# Side-chain swaps in a minibinder against a DUF3224 domain

A tyrosine on a β-strand, surrounded by greasy side chains, marks this site on a DUF3224 domain-containing protein from Pseudomonadota. The binder was a 63-residue, two-helix design. All structures and binding changes here came from computation, not experiment.

Target sequence: MRPRWLLLTPLALIAAAAAPERTPMHHATGTFEVKMTPEAQGDAPADGLPTSRMAIAKTFIGGMTGTATGTMLAAGTPQPGHPAGYVAIDQFSGSVDGKAGSFLLLHRGTIDKAGGAELSVIIAPDSGTGALEGIAGTFEIKIEGGKHEYDLAYTLPAA

Starting binder, the first lead: NTNMNKKIKKAAKKEKKEIKKATKKFFKKQKKKGKGKTKKEIKKELRRLIFWLQMIMVFPLFI

Structure prediction before any mutation:
């Protein structure tokens, strides 16, 4: 018969191996330009919101240097008194703080009738390539003086 | 996250100006190339143009 304490030793060993090291949180900041172009207008119910698909093209300056391309799916029109909702995927390609690679950004947003907006942008887990393999975090957008400012809050696997 | 109401209103004013410009340009182009189109077809093309102008001018605020 195997002792009871021998059965617990393998579980402790597995738990100890489960936590890979990561860097502290880094912040890459700067500006980007965005252009959106029509791709398709979707079908909508007779009493529903209009839907659309638009191409996204971005150019980044600063801690992120490079481009992103992708697609937005949207419903509604974000105008005063009108609700809207959207999702988007774009792929960044370039460098982050001098590290070359690519990763996916996943966007979702809602805009209510009063103009209240709730936006979320995350790095898709395991989407990093090259020197950005293992990148994780979030992306914030702030519009100041007509510019799109960003803050990519990210971590990487420790070396 | 952020109340975008002020930014949306500012974009709507700029959008209104751009719609006026695009509409004038659209009808000028129809005078040159619009032979054989029905009034219904021209209205449909104009509505599509305005719809997309609205989308591409405001959604960049969120992306």
């Amino acid at each position: 018969m195997r002792p009871r304490w021998l059965l617990l030793t393998p579980l402790a060993l597995i738990a100890a191996a489960a936590a890979p090291e990561r860097t502290p949180m880094h912040h890459a900041t700067g500006t980007f330009e965005v252009k959106m172009t029509p791709e398709a207008q979707g079908d909508a119910p007779a009493d529903g919101l209009p839907t659309s698909r638009m191409a996204i093209a971005k150019t980044f300056i600063g801690g992120m240097t490079g481009t992103a391309t992708g697609t937005m799916l949207a419903a509604g029109t974000p105008q005063p008194g009108h609700p809207a909702g959207y999702v988007a995927i774009d792929q960044f390609s370039g460098s982050v703080d001098g590290k070359a690679g690519s990763f996916l950004l996943l966007h979702r947003g809602t805009i209510d009738k009063a103009g209240g907006a709730e936006l979320s942008v995350i790095i898709a887990p395991d989407s990093g390539t090259g020197a950005l393999e293992g990148i994780a975090g979030t992306f914030e957008i702030k519009i100041e003086g007509g510019k799109h400012e960003y803050d990519l809050a990210y971590t990487l696997p420790a070396a | 996250n952020t109340n975008m109401n002020k930014k949306i209103k500012k974009a709507a004013k700029k959008e209104k100006k751009e719609i006026k410009k695009a509409t004038k340009k659209f009808f000028k182009k129809q005078k040159k190339k619009g032979k054989g189109k029905t009034k219904k077809e021209i209205k449909k093309e104009l509505r599509r143009l305005i719809f997309w102008l609205q989308m591409i001018m405001v959604f960049p605020l969120f992306i």

The binder's second helix ended beside that tyrosine, target Y86, while its first helix reached the target's Q79 and P80 loop. Below, swapped residues are always the binder's, and the residues they touch are the target's.

## I to V at position 8, W to Y at position 52, I to V at position 56

I8 touched Q79 and P80, W52 spanned P38 to M54, and I56 met M36 and P38. If tested, this variant should come out behind the starting design. No reliable pose emerged, leaving the cause unclear.

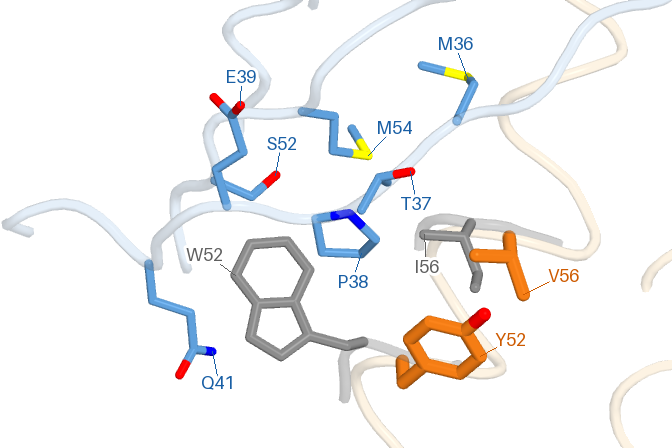
Swaps at 52 and 56 near target M36, P38 and M54, with old side chains gray, new ones orange and target residues blue. In every panel, a dashed line is a polar contact in that particular model; some don't hold up in repeat predictions, and the text doesn't count them.

## F to L at position 51, W to N at position 52

F51 lay against Q41, P50 and S52, beside W52's patch. These swaps left the predicted interaction about the same. L51 lost S52, while N52 kept P38 and hydrogen-bonded to Q41, as did binder R48. Those polar contacts may have offset the lost packing.

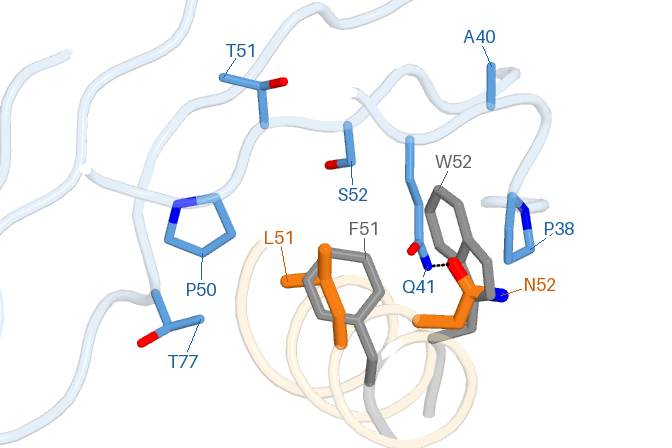
Swaps at 51 and 52 near target P38, Q41 and P50.

## A to Y at position 12, P to E at position 60

A12 touched P80, while P60 touched M36 and made a backbone hydrogen bond to H148. Following these swaps, predicted binding was enhanced, and this variant became the current lead. Y12 covered P78 to P80 and hydrogen-bonded to Q79's backbone, while E60 added V34. Aromatic rings pack well on prolines, which plausibly helped.

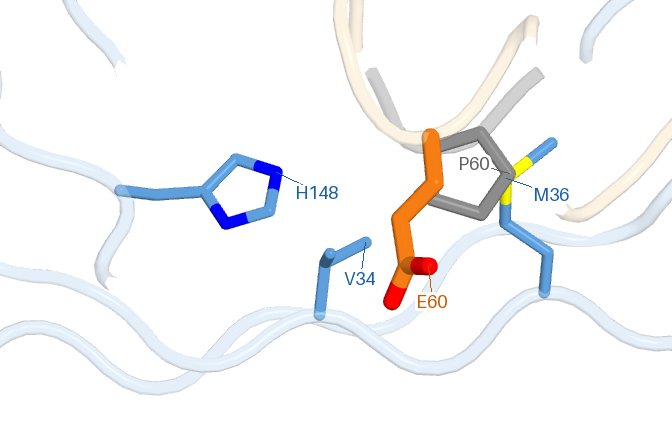
P to E at position 60, near target V34, M36 and H148.

## W to V at position 52, F to L at position 59, F to W at position 62, I to V at position 63

W52 covered the P38 patch, and F59, F62 and I63 all packed around Y86. With these swaps, predicted affinity fell sharply, and no dependable pose remained. Reshaping so much hydrophobic surface probably spoiled the fit.

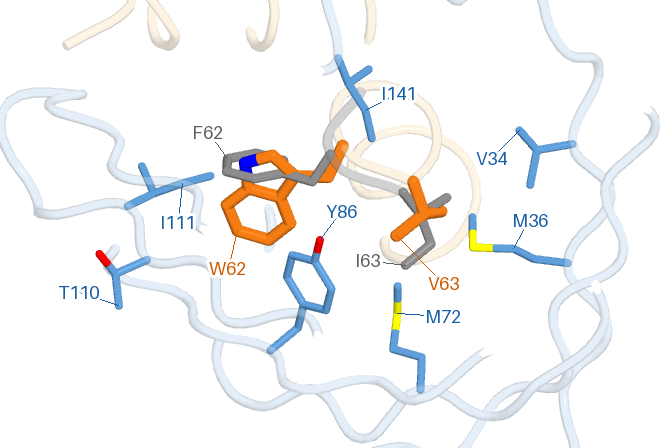
Swaps at 62 and 63 near target M72, Y86 and I111.

## N to Q at position 5, K to F at position 7, Q to W at position 54

N5 hydrogen-bonded to A117's backbone, K7 touched I143, and Q54 met T77 and hydrogen-bonded to Q79. The swaps were predicted to make the design bind worse. Q5 bonded to A114 instead, F7 kept I143, and W54 merely rested on Q79. The rearranged hydrogen bonding may have contributed.

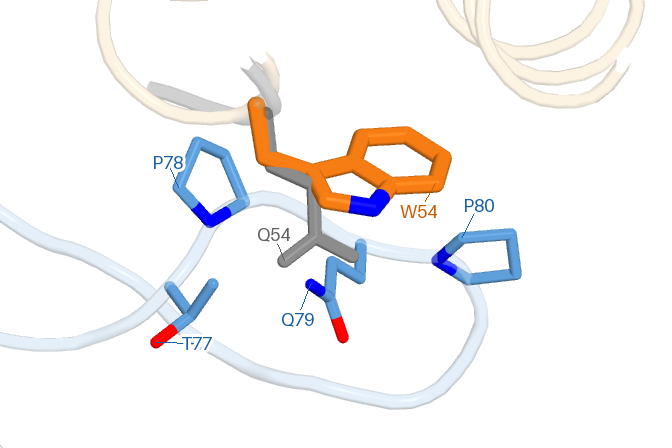
Q to W at position 54, near target T77 and Q79.

## I to V at position 8, E to G at position 60

I8 packed on I111, and E60 on V34 and M36. In a test, this variant should beat the current lead, so both swaps were kept. V8 only grazed the target, G60 retained the backbone bond to H148, and binder F59 reached I111. Smaller residues may have let the helices settle, though the contacts give no clear explanation.

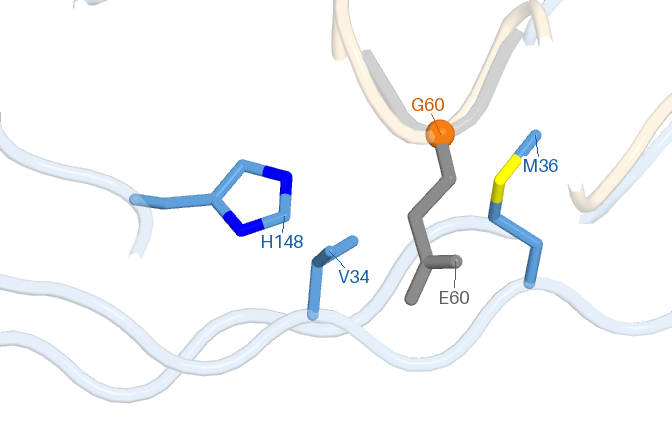
E to G at position 60, near target V34, M36 and H148.

## Y to L at position 12, W to F at position 52

Y12 covered P78 to P80, and W52 the P38 patch. This pair left the modelled interaction essentially alone, so the lead stayed. L12 still touched Q79 and P80, and F52 met M36, P38 and M54. Hydrophobic cover apparently sufficed without the tyrosine's hydrogen bond.

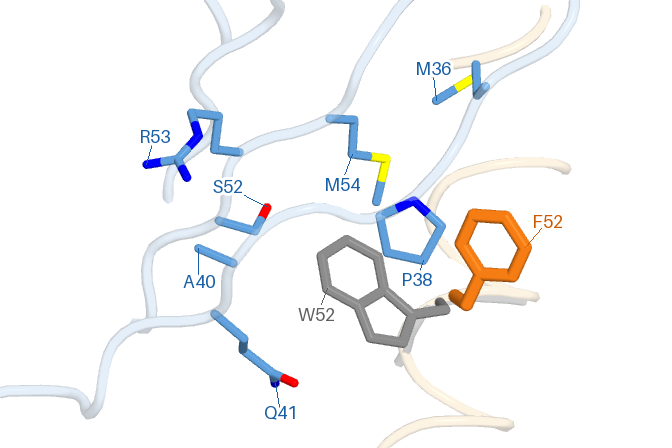
W to F at position 52, near target M36, P38 and M54.

## E to D at position 15, L to K at position 61

E15 rested on Q79, and L61 on I143. Afterwards, predicted binding was greatly reduced. The shorter D15 lost steady contact, and K61 only brushed I143 and H148. A charged residue probably suited the greasy I143 poorly.

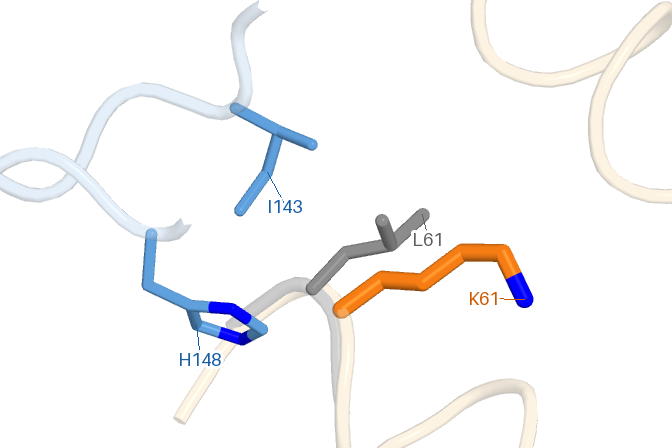
L to K at position 61, near target I143 and H148.

## K to F at position 7, M to W at position 55

K7 packed on I143 and hydrogen-bonded to its backbone, while M55 touched P78. With these swaps, expected affinity dropped steeply. F7 lost the hydrogen bond. W55 spread across S52, M54, A74 and G76, but binder F51 and Q54 left T77, suggesting that its bulk displaced them.

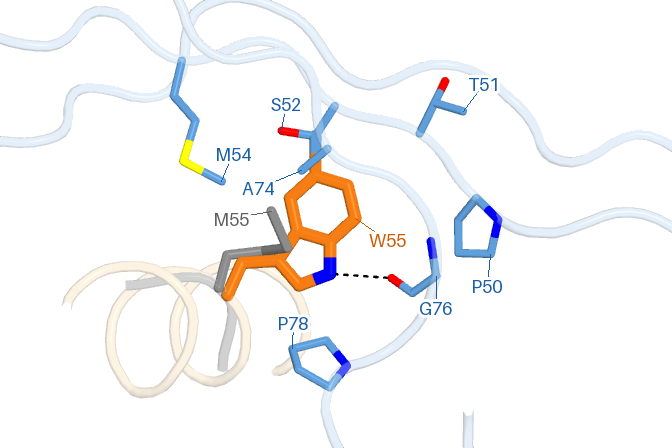
M to W at position 55, near target M54, A74 and P78.

## Q to Y at position 54, F to Y at position 59, F to E at position 62

Q54 met T77 and Q79, while F59 and F62 both packed on Y86 and I111. The swaps made the design bind far worse in the prediction, and its pose changed. Y54 lost steady contact, Y59 only skimmed I143, and E62 shifted toward E140 and I141. Polar groups likely fitted the hydrophobic center badly.

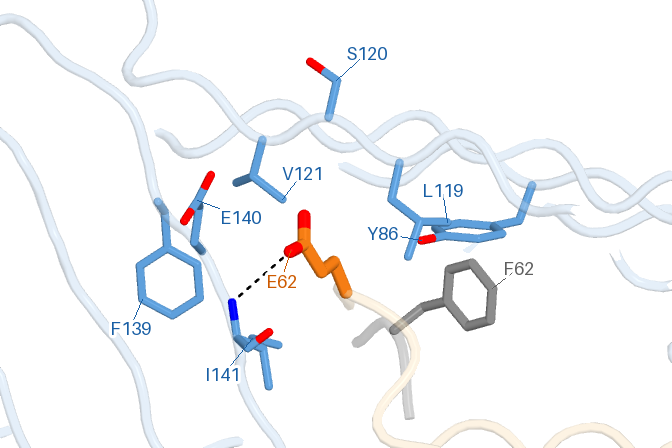
F to E at position 62, near target Y86, L119 and I141.

## N to L at position 3, W to M at position 52, L to Q at position 61, I to N at position 63

N3 grazed K142 to E144, W52 covered P38, L61 touched I143, and I63 packed on I56, M72 and Y86. If tested, this variant should trail the current lead badly. No convincing pose formed, perhaps because amides replaced greasy side chains at 61 and 63.

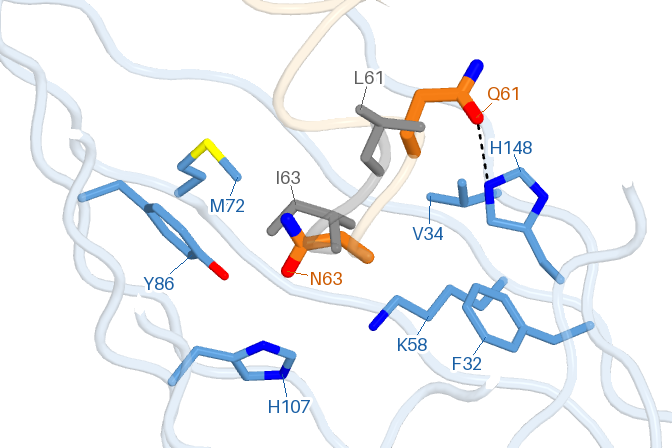
Swaps at 61 and 63 near target M72, Y86 and H148.

## F to D at position 59, F to D at position 62

Both rings packed on Y86, with F59 also reaching M72 and F62 reaching L119. These swaps greatly weakened the predicted interaction, leaving no trustworthy pose. Burying carboxylates means stripping away their water, a cost this surface probably could not repay.

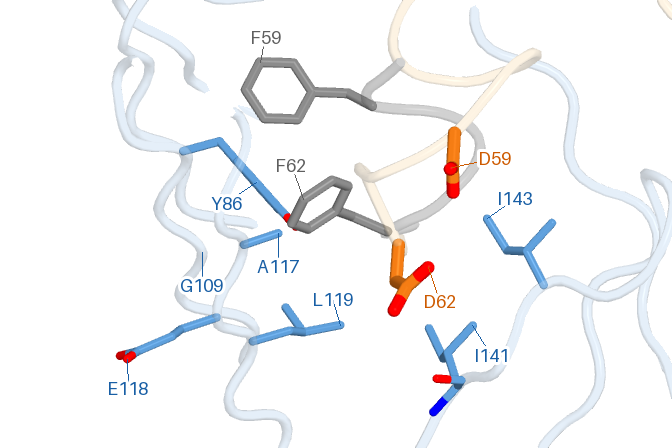
Swaps at 59 and 62 near target Y86 and L119.

## Y to Q at position 12, F to A at position 51

Y12 covered P78 to P80, and F51 touched Q41, S52 and T77. Following the swaps, computed binding was much reduced. Q12 stayed on the loop, hydrogen-bonding to P78's backbone, but A51 hardly reached Q41. Lost hydrophobic cover at either position could be responsible.

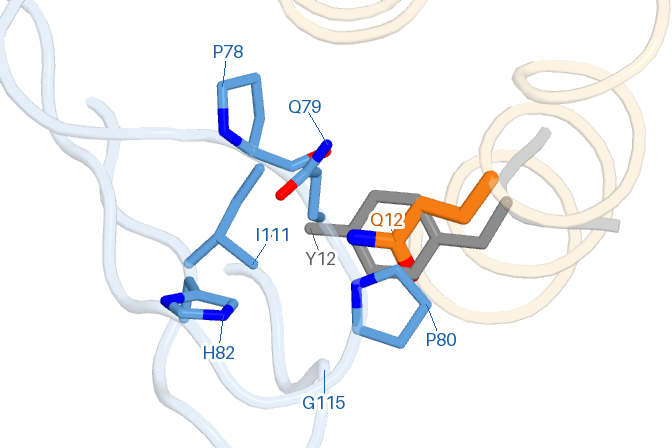
Y to Q at position 12, near target P78, Q79 and P80.

## N to S at position 1, K to E at position 7, W to F at position 52, F to M at position 62

N1 brushed A117, K7 held I143, W52 covered P38, and F62 lay between Y86 and L119. With these swaps, predicted affinity rose, giving a new lead. S1 formed a backbone hydrogen bond with A117, E7 kept I143, and F52 kept P38, S52 and M54. M62 preserved the ring's contacts, and its flexibility may have helped binder I63 reach M36 and H107.

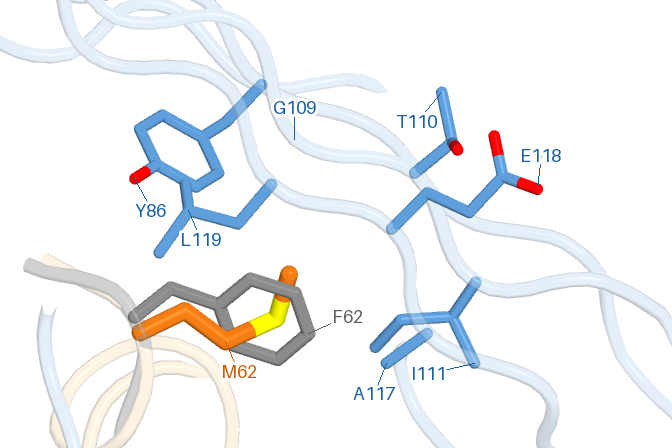
F to M at position 62, near target Y86, I111 and L119.

## R to M at position 48, F to V at position 51, M to L at position 55, V to N at position 58

R48 grazed Q41, F51 touched P50 and T77 among others, and M55 and V58 packed on P78. The resulting design was expected to bind far worse, and no reliable pose emerged. Poorer packing along the proline-rich loop was one possible cause.

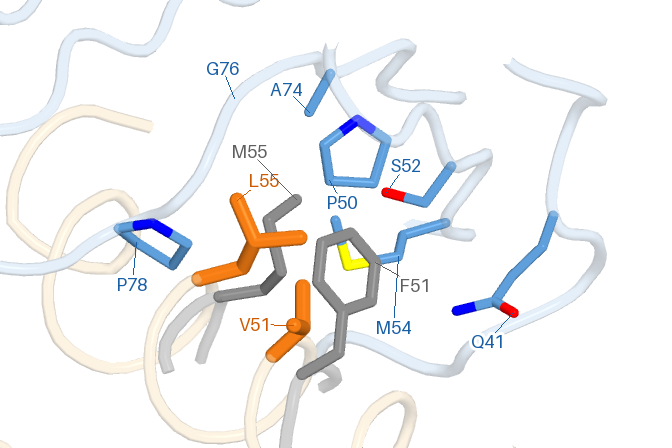
Swaps at 51 and 55 near target P50, M54 and P78.

## N to T at position 5, F to L at position 51, Q to L at position 54

N5 hydrogen-bonded to A117, F51 touched Q41, P50, S52 and T77, and Q54 met T77 and Q79. If tested, this variant should come out ahead, and it became the current lead. T5 kept the hydrogen bond and added G116, L51 retained P50 and T77, and L54 packed on P78 and Q79. Leucine, which favors helices, plausibly suited the proline's nonpolar ring.

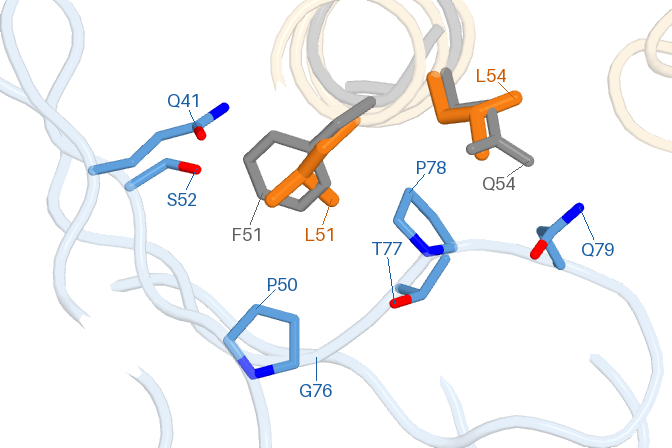
Swaps at 51 and 54 near target P50, T77 and P78.

## E to P at position 7, F to L at position 52, F to M at position 59

E7 touched I143, F52 met P38 and Q41, and F59 sat among M72, A74, Y86 and I111. These swaps severely weakened the modelled interaction, with no dependable pose. Proline may have disrupted the first helix, or the lost rings may have mattered more.

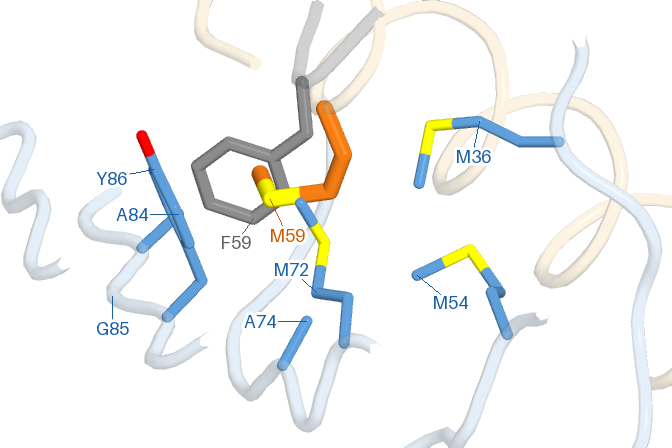
F to M at position 59, near target M72, A74 and Y86.

## E to L at position 7, E to W at position 15, F to A at position 52

E7 packed on I143, E15 on Q79, and F52 on P38 and Q41. Following these swaps, predicted binding was sharply reduced. L7 kept I143, but W15 and A52 scarcely touched the target, and binder N3 lost K142 and I143. Both helices probably lost some grip.

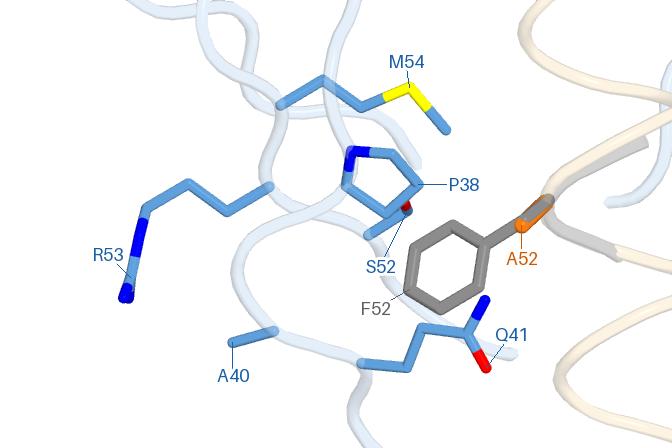
F to A at position 52, near target P38, Q41 and M54.

## What this target wants from a binder

The best design was the lead that gained T5, L51 and L54. It also carried S1, E7, V8, Y12, F52, G60 and M62, and was predicted to bind far better than the start, in a confidently modelled pose.

Final binder: STNMTKEVKKAYKKEKKEIKKATKKFFKKQKKKGKGKTKKEIKKELRRLILFLLMIMVFGLMI

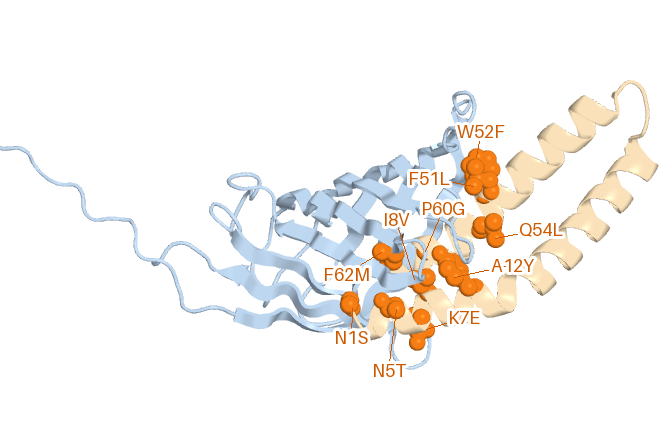
The final complex, with the target pale blue, the binder pale orange and side chains differing from the start as orange spheres.

Swaps always came in groups, so each preference is an inference. The predictions favor a hydrophobic binder tip around target Y86: F at 59, M or F at 62 and I at 63, with L at 61 against target I143. Glycine sufficed at 60, whose backbone bonded to target H148.

Along the target's T77 to P80 loop, they favor Y or L at binder position 12, L or F at 51, L at 54, M at 55 and V at 58. Position 52 accepted W, F or a hydrogen-bonding N near target P38 and Q41. On the first helix, S1 and T5 supplied hydrogen bonds to the backbone of target A117.

The predictions argue against charged or polar side chains at binder positions 59 and 61 to 63, tryptophan at 55, and alanine at 51 or 52.